Interviewer: The target is an M48 family metallopeptidase from the Patescibacteria group: MWTFRRKRTRRRTRRSAGRQPTKHYLAHKETARAFVHERLALHNAEYSFSYKRVFIKNQKSCWGSCSEKGNLNFNYKLLFLPPHIADYVIIHELCHLAELNHSPKFWSLVAQACPEYKACRKVLKTTTMRGVSYAYGSTTARTTARTA

The starting antibody Fv, numbered sequentially along each chain, is: VH: DVQLQESGPSLVKPSQTLSLTCSVTGDIRSIYFASWIRKFPGNRLEYMGYVLQEGDTLYNPSLKSRISITRDTSKNQYYLDLNSVTTEDTATYYCANALGTYWGQGTLVTVSA VL: DIVLTQSPATLSVTPGNSVSLSCRASQSVDKVLHWYQQKSHESPRLLIKFASQRESGIPSRFSGSGSGTDFTLSINSVETEDFGMYFCQQLVGGRSTFGGGTKLEIK

The two are predicted to dock like this:
């Protein structure tokens, strides 16, 4: 029987790089938290689901998630999506409190608050988190940093 | 639908503590962030700070030695305490949600000997 | 602190004409900037959120533009109910601040 080497318990030089939140995330995290909480309350009025904690994250490829324990996670970059697209992400994760899959029952729940959810999914499939760039002083005027 | 309303004394003496209450009615689950803002004579607005639903606070550094913002979730109330007031603390005090969608009516507090 | 400088301090206008109000930030606030109207003896009223998103119930003659450090509130065909104070607010940097305001008054 052989053992493979996977050593992630050792101290790593990347701990400072992997643990340092970006300046941009730190600047917007609390506004994103307020936005998410208020939109959750608005949309949850018709569902009355219970959830535990809300976390505001800066993940590269995830807009939101829902744990089995009822924790909701949202990317702070939701602030920079079109409002109806951000609402779709919030409604999607709310509905995972009732259905932890993507069954027809799950989508019928989503459709209650977001009947246009298919269009929103299509937009998100063509949107990257790097493509949700926003203007920074002079550097934000560069069009080459944006994706179509 | 959400309503916020400030209450407390309209007159406070210098060196005392100004204490205000923000009461939230209606769909109280839509208020997870409560902020205090004041408007001085001369129309200058100052953001004072906030308390999160989890209880964490953020205060304006110019006030941080004198300010306390707290909440009571069972009463749907948020509280502002400002210690050691002077006449320069005379202002209309507002509570609002974090994104500025809902504001209370405001309460004028005069600090005078 | 991020300083918001509003100009002009006072803007006199005849009803029916259009105006633009400026808000300039000392450092980038991206698009996290709100515009409020405040009339005498009233609470602030949110007009524009996130630089350009008109709040529900706000007339279409109000619009916002800009990002980074330079922001504009535009009022197309000013009406008599539009006179009052206008404030910008930034919500970045861990501490929110307001501009000094622009008074919109009848000419």
């Amino acid at each position: 029987m052989w053992t493979f080497r996977r050593k992630r318990t050792r101290r790593r030089t990347r701990r400072s790089a992997g643990r340092q939140p970006t300046k941009h995330y730190l600047a917007h995290k609390e506004t994103a938290r307020a936005f998410v909480h208020e939109r959750l309350a608005l949309h949850n009025a018709e569902y009355s689901f219970s959830y535990k904690r809300v976390f505001i994250k800066n993940q590269k490829s995830c807009w939101g998630s829902c744990s089995e324990k009822g924790n909701l996670n949202f990317n702070y970059k939701l602030l920079f999506l079109p409002p109806h697209i951000a609402d779709y992400v919030i409604i999607h994760e709310l509905c995972h409190l009732a259905e932890l899959n993507h069954s027809p029952k799950f989508w019928s729940l989503v459709a209650q608050a977001c009947p246009e959810y298919k269009a929103c999914r299509k937009v998100l499939k063509t949107t990257t988190m790097r493509g949700v760039s926003y203007a920074y002083g002079s550097t934000t005027a560069r069009t080459t940093a944006r994706t179509a | 639908d959400v309503q916020l309303q400030e209450s407390g004394p309209s007159l406070v003496k210098p060196s005392q503590t100004l204490s205000l209450t923000c009461s939230v009615t209606g769909d109280i689950r839509s208020i997870y962030f409560a902020s205090w803002i004041r408007k001085f004579p001369g129309n200058r607005l100052e953001y004072m700070g906030y308390v999160l639903q989890e209880g964490d606070t953020l205060y304006n550094p110019s006030l941080k030695s004198r300010i306390s913002i707290t909440r009571d979730t069972s009463k749907n109330q948020y509280y502002l305490d400002l210690n050691s007031v002077t006449t320069e603390d005379t202002a209309t005090y507002y509570c609002a949600n974090a994104l500025g969608t809902y504001w209370g009516q405001g309460t004028l507090v005069t600090v005078s000997a | 602190d991020i300083v918001l400088t509003q100009s002009p301090a006072t803007l006199s206008v005849t009803p029916g004409n259009s105006v633009s109000l400026s808000c300039r930030a000392s450092q980038s606030v991206d698009k996290v900037l709100h515009w409020y109207q405040q009339k005498s003896h009233e609470s602030p009223r949110l007009l524009i959120k996130f630089a350009s998103q008109r709040e529900s119930g706000i007339p279409s003659r109000f619009s916002g533009s800009g990002s980074g450090t330079d922001f504009t509130l535009s009022i197309n065909s000013v009406e008599t109910e539009d006179f009052g104070m206008y404030f910008c607010q930034q919500l970045v940097g861990g501490r929110s601040t307001f501009g000094g305001g622009t008074k919109l008054e009848i000419k």

Designer: Every structure and binding outcome here is a computed prediction, not a measurement.

Interviewer: Heavy-chain Phe33Tyr, in CDR-H1: good idea or bad idea for binding?

Designer: Good idea; predicted affinity rises sharply. The phenylalanine rests against target Ala34, whereas the tyrosine only grazes it. The swap keeps the aromatic ring and adds a hydroxyl capable of hydrogen bonding, but the contacts at this step don't explain the gain. This becomes the parent, the design the next swap builds on.

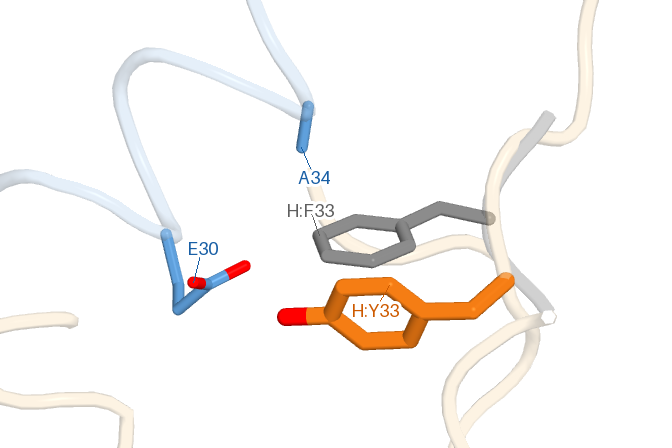
Heavy-chain Phe33Tyr beside target Glu30 and Ala34, with the old side chain gray, the new one orange and target residues blue. Here and below, any dashes link polar atoms that lie close in one sampled model; some don't hold up in repeat predictions, and the text doesn't count them.

Interviewer: Give a verdict on light-chain Lys31Gly, in CDR-L1: tighter, looser or the same?

Designer: Tighter, by prediction. The lysine only brushes target Ala135, and the glycine is similarly peripheral. But the pose shifts: light-chain Asp30 gains packing against target Tyr134 and a backbone-to-backbone hydrogen bond with target Ala135, while heavy-chain Tyr32 meets target Ala34. A small, flexible residue may let the loop settle closer. The swap joins the parent.

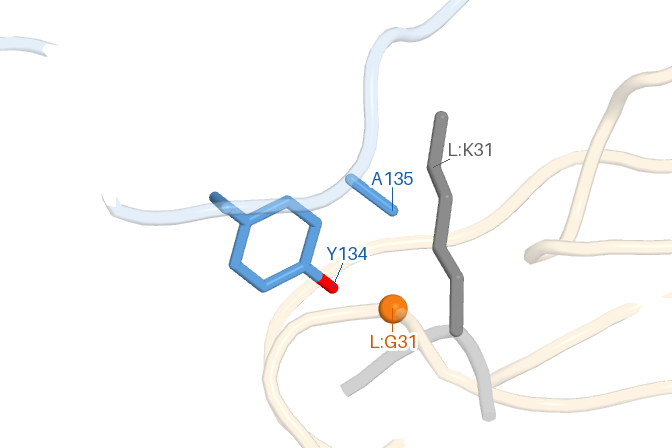
Light-chain Lys31Gly with target Tyr134 and Ala135.

Interviewer: If the parent acquires light-chain Leu91Phe, in CDR-L3, which way does binding move?

Designer: Steeply downward, the prediction says. Both residues hydrogen-bond to target Thr31 through their backbone, but the binder repositions. Light-chain Asp30 loses its hydrogen bond to target His24, and light-chain Ser52 loses one to the backbone of target Tyr136. Leucine's shape may help seat the surrounding loops, and it stays.

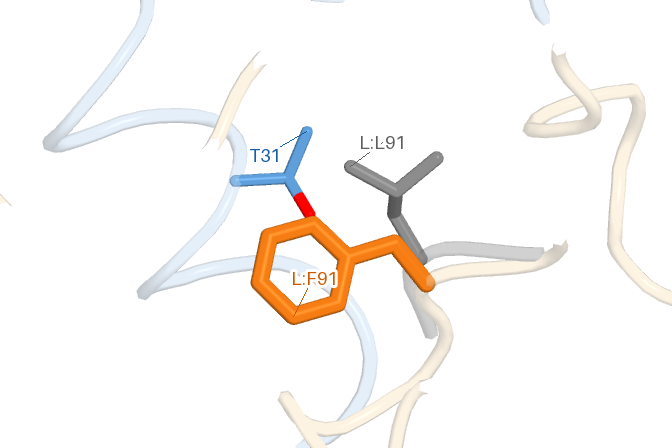
Light-chain Leu91Phe near target Thr31, with the old binder overlaid on the new pose.

Interviewer: Is heavy-chain Leu99Asn, in CDR-H3, a good idea or a bad one?

Designer: A bad one; modelled binding drops a long way. The leucine lies against target Ala34 and Phe35, a nonpolar patch on a helix. Asparagine finds no lasting contact, the pose moves, and light-chain Gln53 comes off target Pro83. A polar amide is probably a poor cover for that patch, so the parent stands.

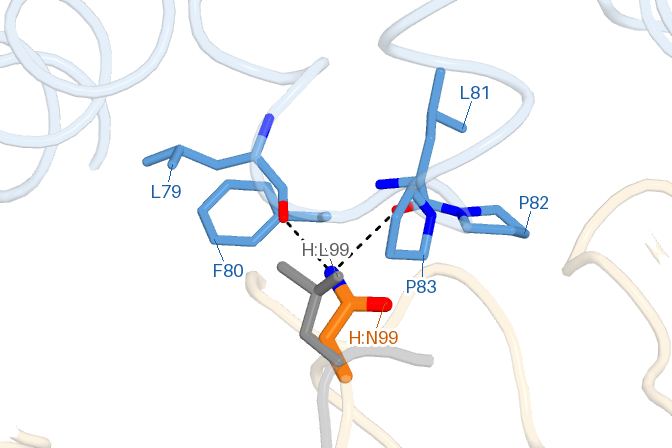
Heavy-chain Leu99Asn with target Leu79 through Pro83, the old binder overlaid on the new pose.

Interviewer: Your verdict on light-chain Gln53Leu, in CDR-L2: tighter, looser or the same?

Designer: Looser, as computed. Either side chain sits against target Pro83, but other contacts go, including hydrogen bonds from light-chain Ser52 to target Tyr136 and from light-chain Gly68 to target Tyr134. Glutamine's polar tip may suit the edge of that target loop better than a hydrocarbon does. The glutamine stays.

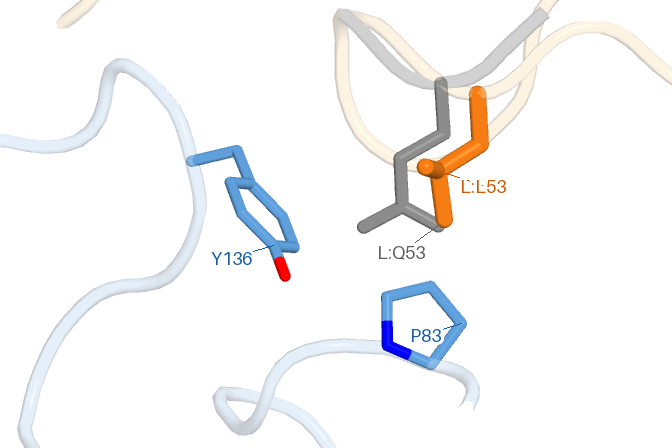
Light-chain Gln53Leu with target Pro83 and Tyr136.

Interviewer: Suppose the parent takes light-chain Gly31Asp. Where does binding go?

Designer: Far downward, in the prediction. The glycine lightly touches target Tyr134 and Ala135, but the aspartate variant can't be placed reliably, so its contacts are unknown. Since glycine also beats lysine, I suspect this spot needs room or backbone freedom more than either charge. The parent keeps glycine.

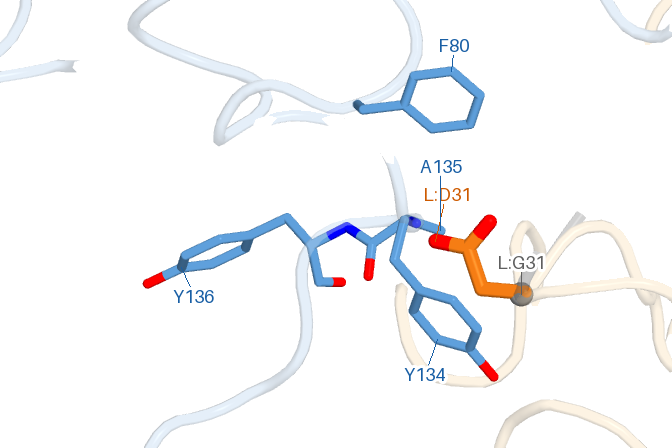
Light-chain Gly31Asp laid onto the parent's pose, with target Phe80, Tyr134, Ala135 and Tyr136.

Interviewer: Light-chain Leu91Gly: good idea or bad?

Designer: Bad; expected affinity falls heavily. The backbone hydrogen bond to target Thr31 fades to a faint touch, and the pose changes. Heavy-chain Tyr50 gains a hydrogen bond to target Glu30, but heavy-chain Tyr32 leaves target Arg33 and Ala34, and heavy-chain Leu99 leaves target Phe35. With both glycine and phenylalanine costly, the retained leucine looks like a well-sized spacer.

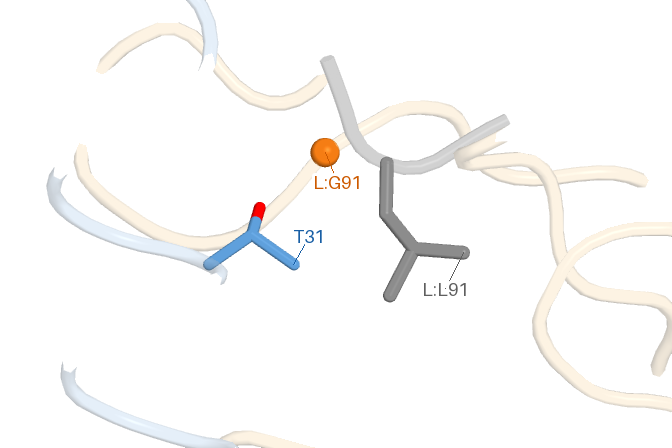
Light-chain Leu91Gly beside target Thr31.

Interviewer: Tighter, looser or the same with heavy-chain Leu99Lys?

Designer: Much looser, by prediction. Leucine covers target Ala34 and Phe35, while the lysine variant has no dependable pose to inspect. Target Glu38 is nearby, yet a positive charge brings no apparent benefit. Together with the asparagine result, this suggests a need for a hydrophobic side chain, and leucine remains.

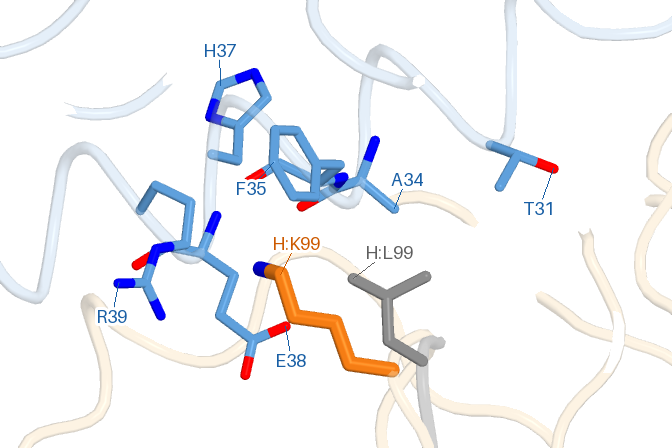
Heavy-chain Leu99Lys laid onto the parent's pose, with target Ala34, Phe35, Glu38 and their neighbors.

Interviewer: Imagine heavy-chain Tyr50Arg, in CDR-H2. Which direction does binding take?

Designer: Sharply downward, as modelled. The tyrosine only skims target Glu30. Arginine could in principle pair with that acid, but no trustworthy bound arrangement emerges, so contacts can't explain the loss. The ring may support the antibody's own loops. The swap is dropped.

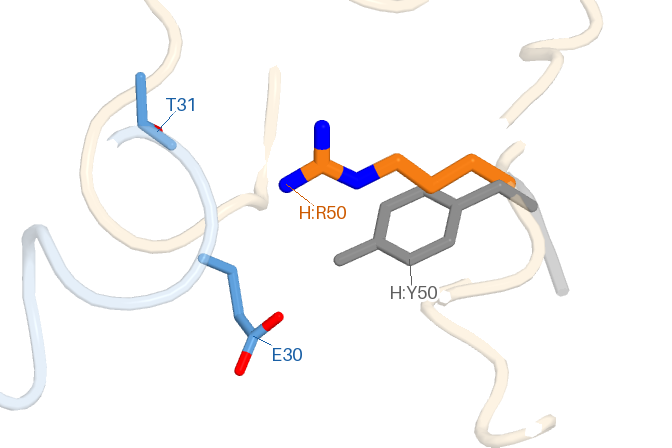
Heavy-chain Tyr50Arg laid onto the parent's pose, with target Glu30 and Thr31.

Interviewer: What about heavy-chain Ala98Tyr, in CDR-H3: good idea or bad?

Designer: Good; predicted affinity rises. Alanine hardly reaches target Ala34, whereas tyrosine presses against target Thr31 and Ala34 and hydrogen-bonds to that threonine. Heavy-chain Tyr33 also gains hydrogen bonds to target Glu30 and Arg33, though heavy-chain Tyr32 lets go of target Ala34. The small residues on this helix face seem to leave room for a ring with a polar tip. This is the new parent.

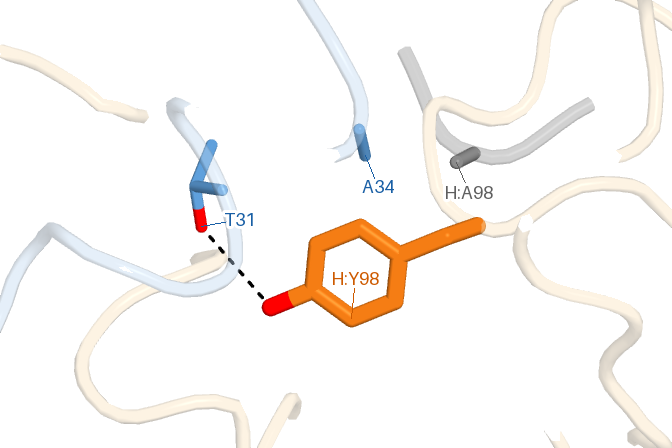
Heavy-chain Ala98Tyr with target Thr31 and Ala34.

Interviewer: Give a verdict on heavy-chain Glu54Ile, in CDR-H2.

Designer: Far looser, the prediction says. The glutamate has only marginal contact with target Lys7, and the isoleucine variant yields no convincing pose. The acid may be drawn at a distance to the target's strongly basic N-terminal stretch, though the contacts don't establish that. Glutamate is kept.

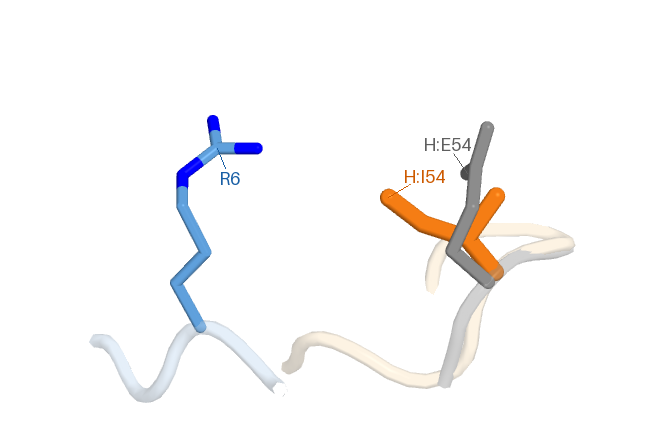
Heavy-chain Glu54Ile laid onto the parent's pose, with target Arg6.

Interviewer: If the parent picks up heavy-chain Tyr33Lys, which way does binding move?

Designer: A long way down, as computed. In this parent, the tyrosine hydrogen-bonds to target Glu30 and Arg33 and lies against target Arg33 and Ala34. With lysine, the binder's placement becomes uncertain. Losing the ring and hydroxyl while putting a positive charge near an arginine plausibly accounts for it. Tyrosine stays.

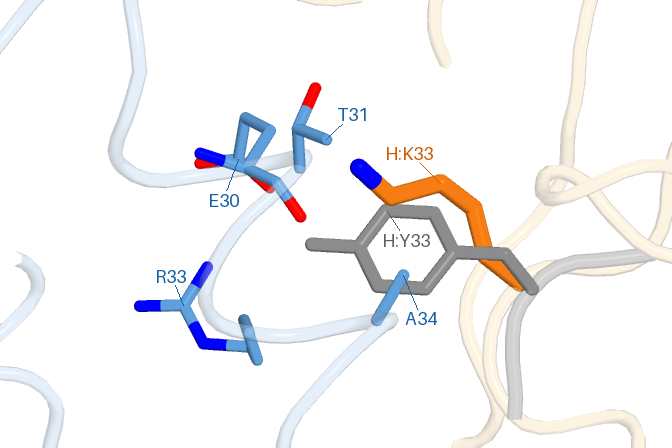
Heavy-chain Tyr33Lys laid onto the parent's pose, with target Glu30, Thr31, Arg33 and Ala34.

Interviewer: Heavy-chain Tyr59Leu, in CDR-H2: good idea or bad?

Designer: Neither, really; predicted binding holds about steady. The tyrosine rests on target Thr3 and shares a backbone hydrogen bond with it, while leucine keeps no consistent contact. That pairing with the target's N-terminal strand apparently contributes little. The parent is unchanged.

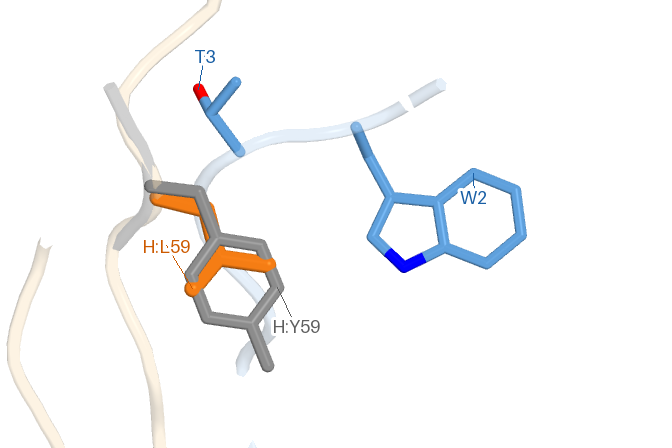
Heavy-chain Tyr59Leu with target Trp2 and Thr3.

Interviewer: Light-chain Val32Ala, in CDR-L1: tighter, looser or the same?

Designer: Looser, in the model. Valine nestles against target Phe80, while alanine merely grazes target His28. Some packing appears elsewhere, but heavy-chain Tyr98 loses its hydrogen bond to target Thr31, and heavy-chain Tyr33 loses one to the backbone of target Glu30. Valine's branched side chain may brace the wider interface, and it is retained.

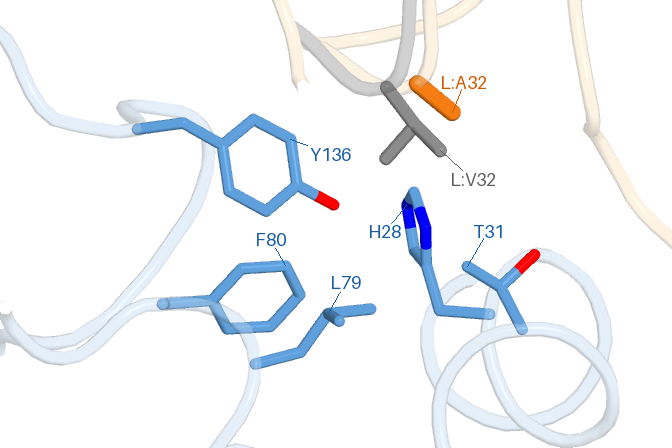
Light-chain Val32Ala among target His28, Thr31, Leu79, Phe80 and Tyr136.

Interviewer: Say the parent acquires heavy-chain Leu58Phe, in CDR-H2. Where does binding head?

Designer: Probably nowhere; the prediction stays roughly flat. Leucine lies against target Trp2 and Phe4. Phenylalanine might seem a natural partner for those rings, but it forms no stable contact, and the lost packing has little apparent cost. The swap isn't carried forward.

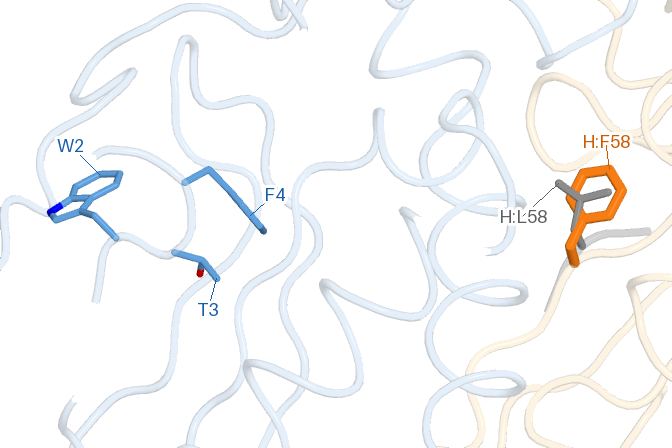
Heavy-chain Leu58Phe with target Trp2, Thr3 and Phe4.

Interviewer: And heavy-chain Leu58Gly, good idea or bad?

Designer: Neither; expected binding is about the same. Packing with target Trp2 and Phe4 disappears again, suggesting this side chain is dispensable. Heavy-chain Tyr33 and Tyr98 also lose hydrogen bonds to the target helix, so a missing bond alone doesn't settle an outcome. The parent keeps leucine.

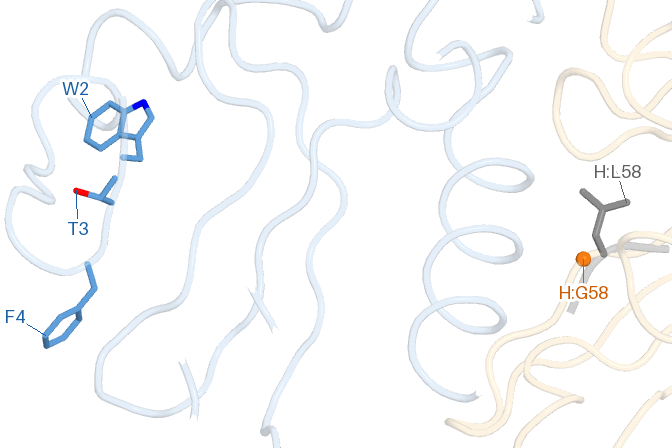
Heavy-chain Leu58Gly with target Trp2, Thr3 and Phe4.

Interviewer: Your verdict on light-chain Val32Tyr?

Designer: Much looser, by prediction. Tyrosine keeps valine's contact with target Phe80 and also reaches target His28 and Leu79. However, light-chain Asp30 loses its hydrogen bonds to target His24 and Ala135. The bulky ring may nudge the loop out of place, so valine, which stays, seems a better size than either tyrosine or alanine.

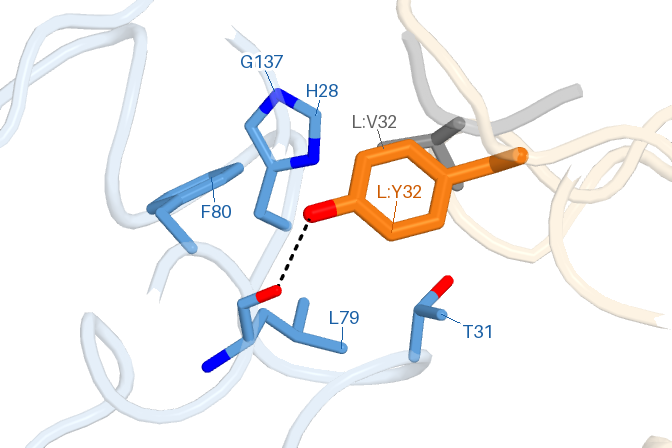
Light-chain Val32Tyr among target His28, Thr31, Leu79, Phe80 and Gly137.

Interviewer: Which design comes out best overall?

Designer: The one with heavy-chain Phe33Tyr/Ala98Tyr and light-chain Lys31Gly. It is predicted to bind far better than the start, with a confidently modelled interface: VH: DVQLQESGPSLVKPSQTLSLTCSVTGDIRSIYYASWIRKFPGNRLEYMGYVLQEGDTLYNPSLKSRISITRDTSKNQYYLDLNSVTTEDTATYYCANYLGTYWGQGTLVTVSA VL: DIVLTQSPATLSVTPGNSVSLSCRASQSVDGVLHWYQQKSHESPRLLIKFASQRESGIPSRFSGSGSGTDFTLSINSVETEDFGMYFCQQLVGGRSTFGGGTKLEIK

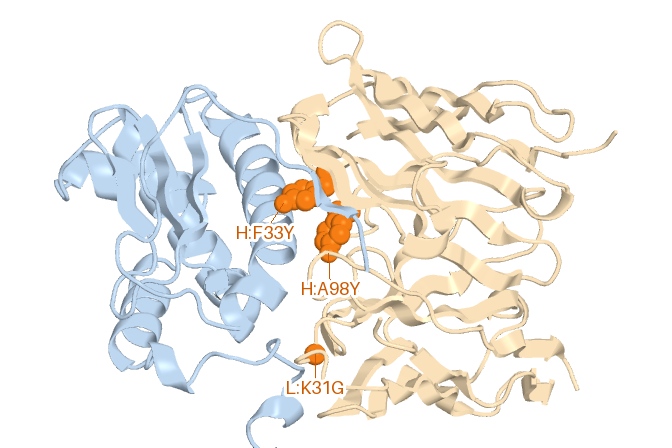
The whole final complex, with the target pale blue, the binder pale orange and side chains that differ from the start as orange spheres.

Interviewer: So what does this target want from a binder?

Designer: The predictions favor a close fit to the target helix running through Glu30, Thr31, Arg33, Ala34 and Phe35. That means tyrosines at heavy-chain 33 and 98, combining packing with hydrogen bonds, and a hydrophobic leucine at heavy-chain 99. On the light chain, they favor glycine at 31, apparently helping light-chain Asp30 meet the target loop around Ala135. Medium-sized aliphatic residues do best at light-chain 32 and 91, valine and leucine respectively, and glutamine beats leucine at light-chain 53.

They argue against polar or charged replacements at heavy-chain 99, lysine at heavy-chain 33, either charge at light-chain 31, and shrinking or enlarging light-chain 32 or 91. Visible contact is an imperfect guide: heavy-chain 58 and 59 touch the target's N-terminal strand yet tolerate the swaps tried, whereas heavy-chain Tyr50 and Glu54 scarcely reach the target and, on these predictions, are worth keeping.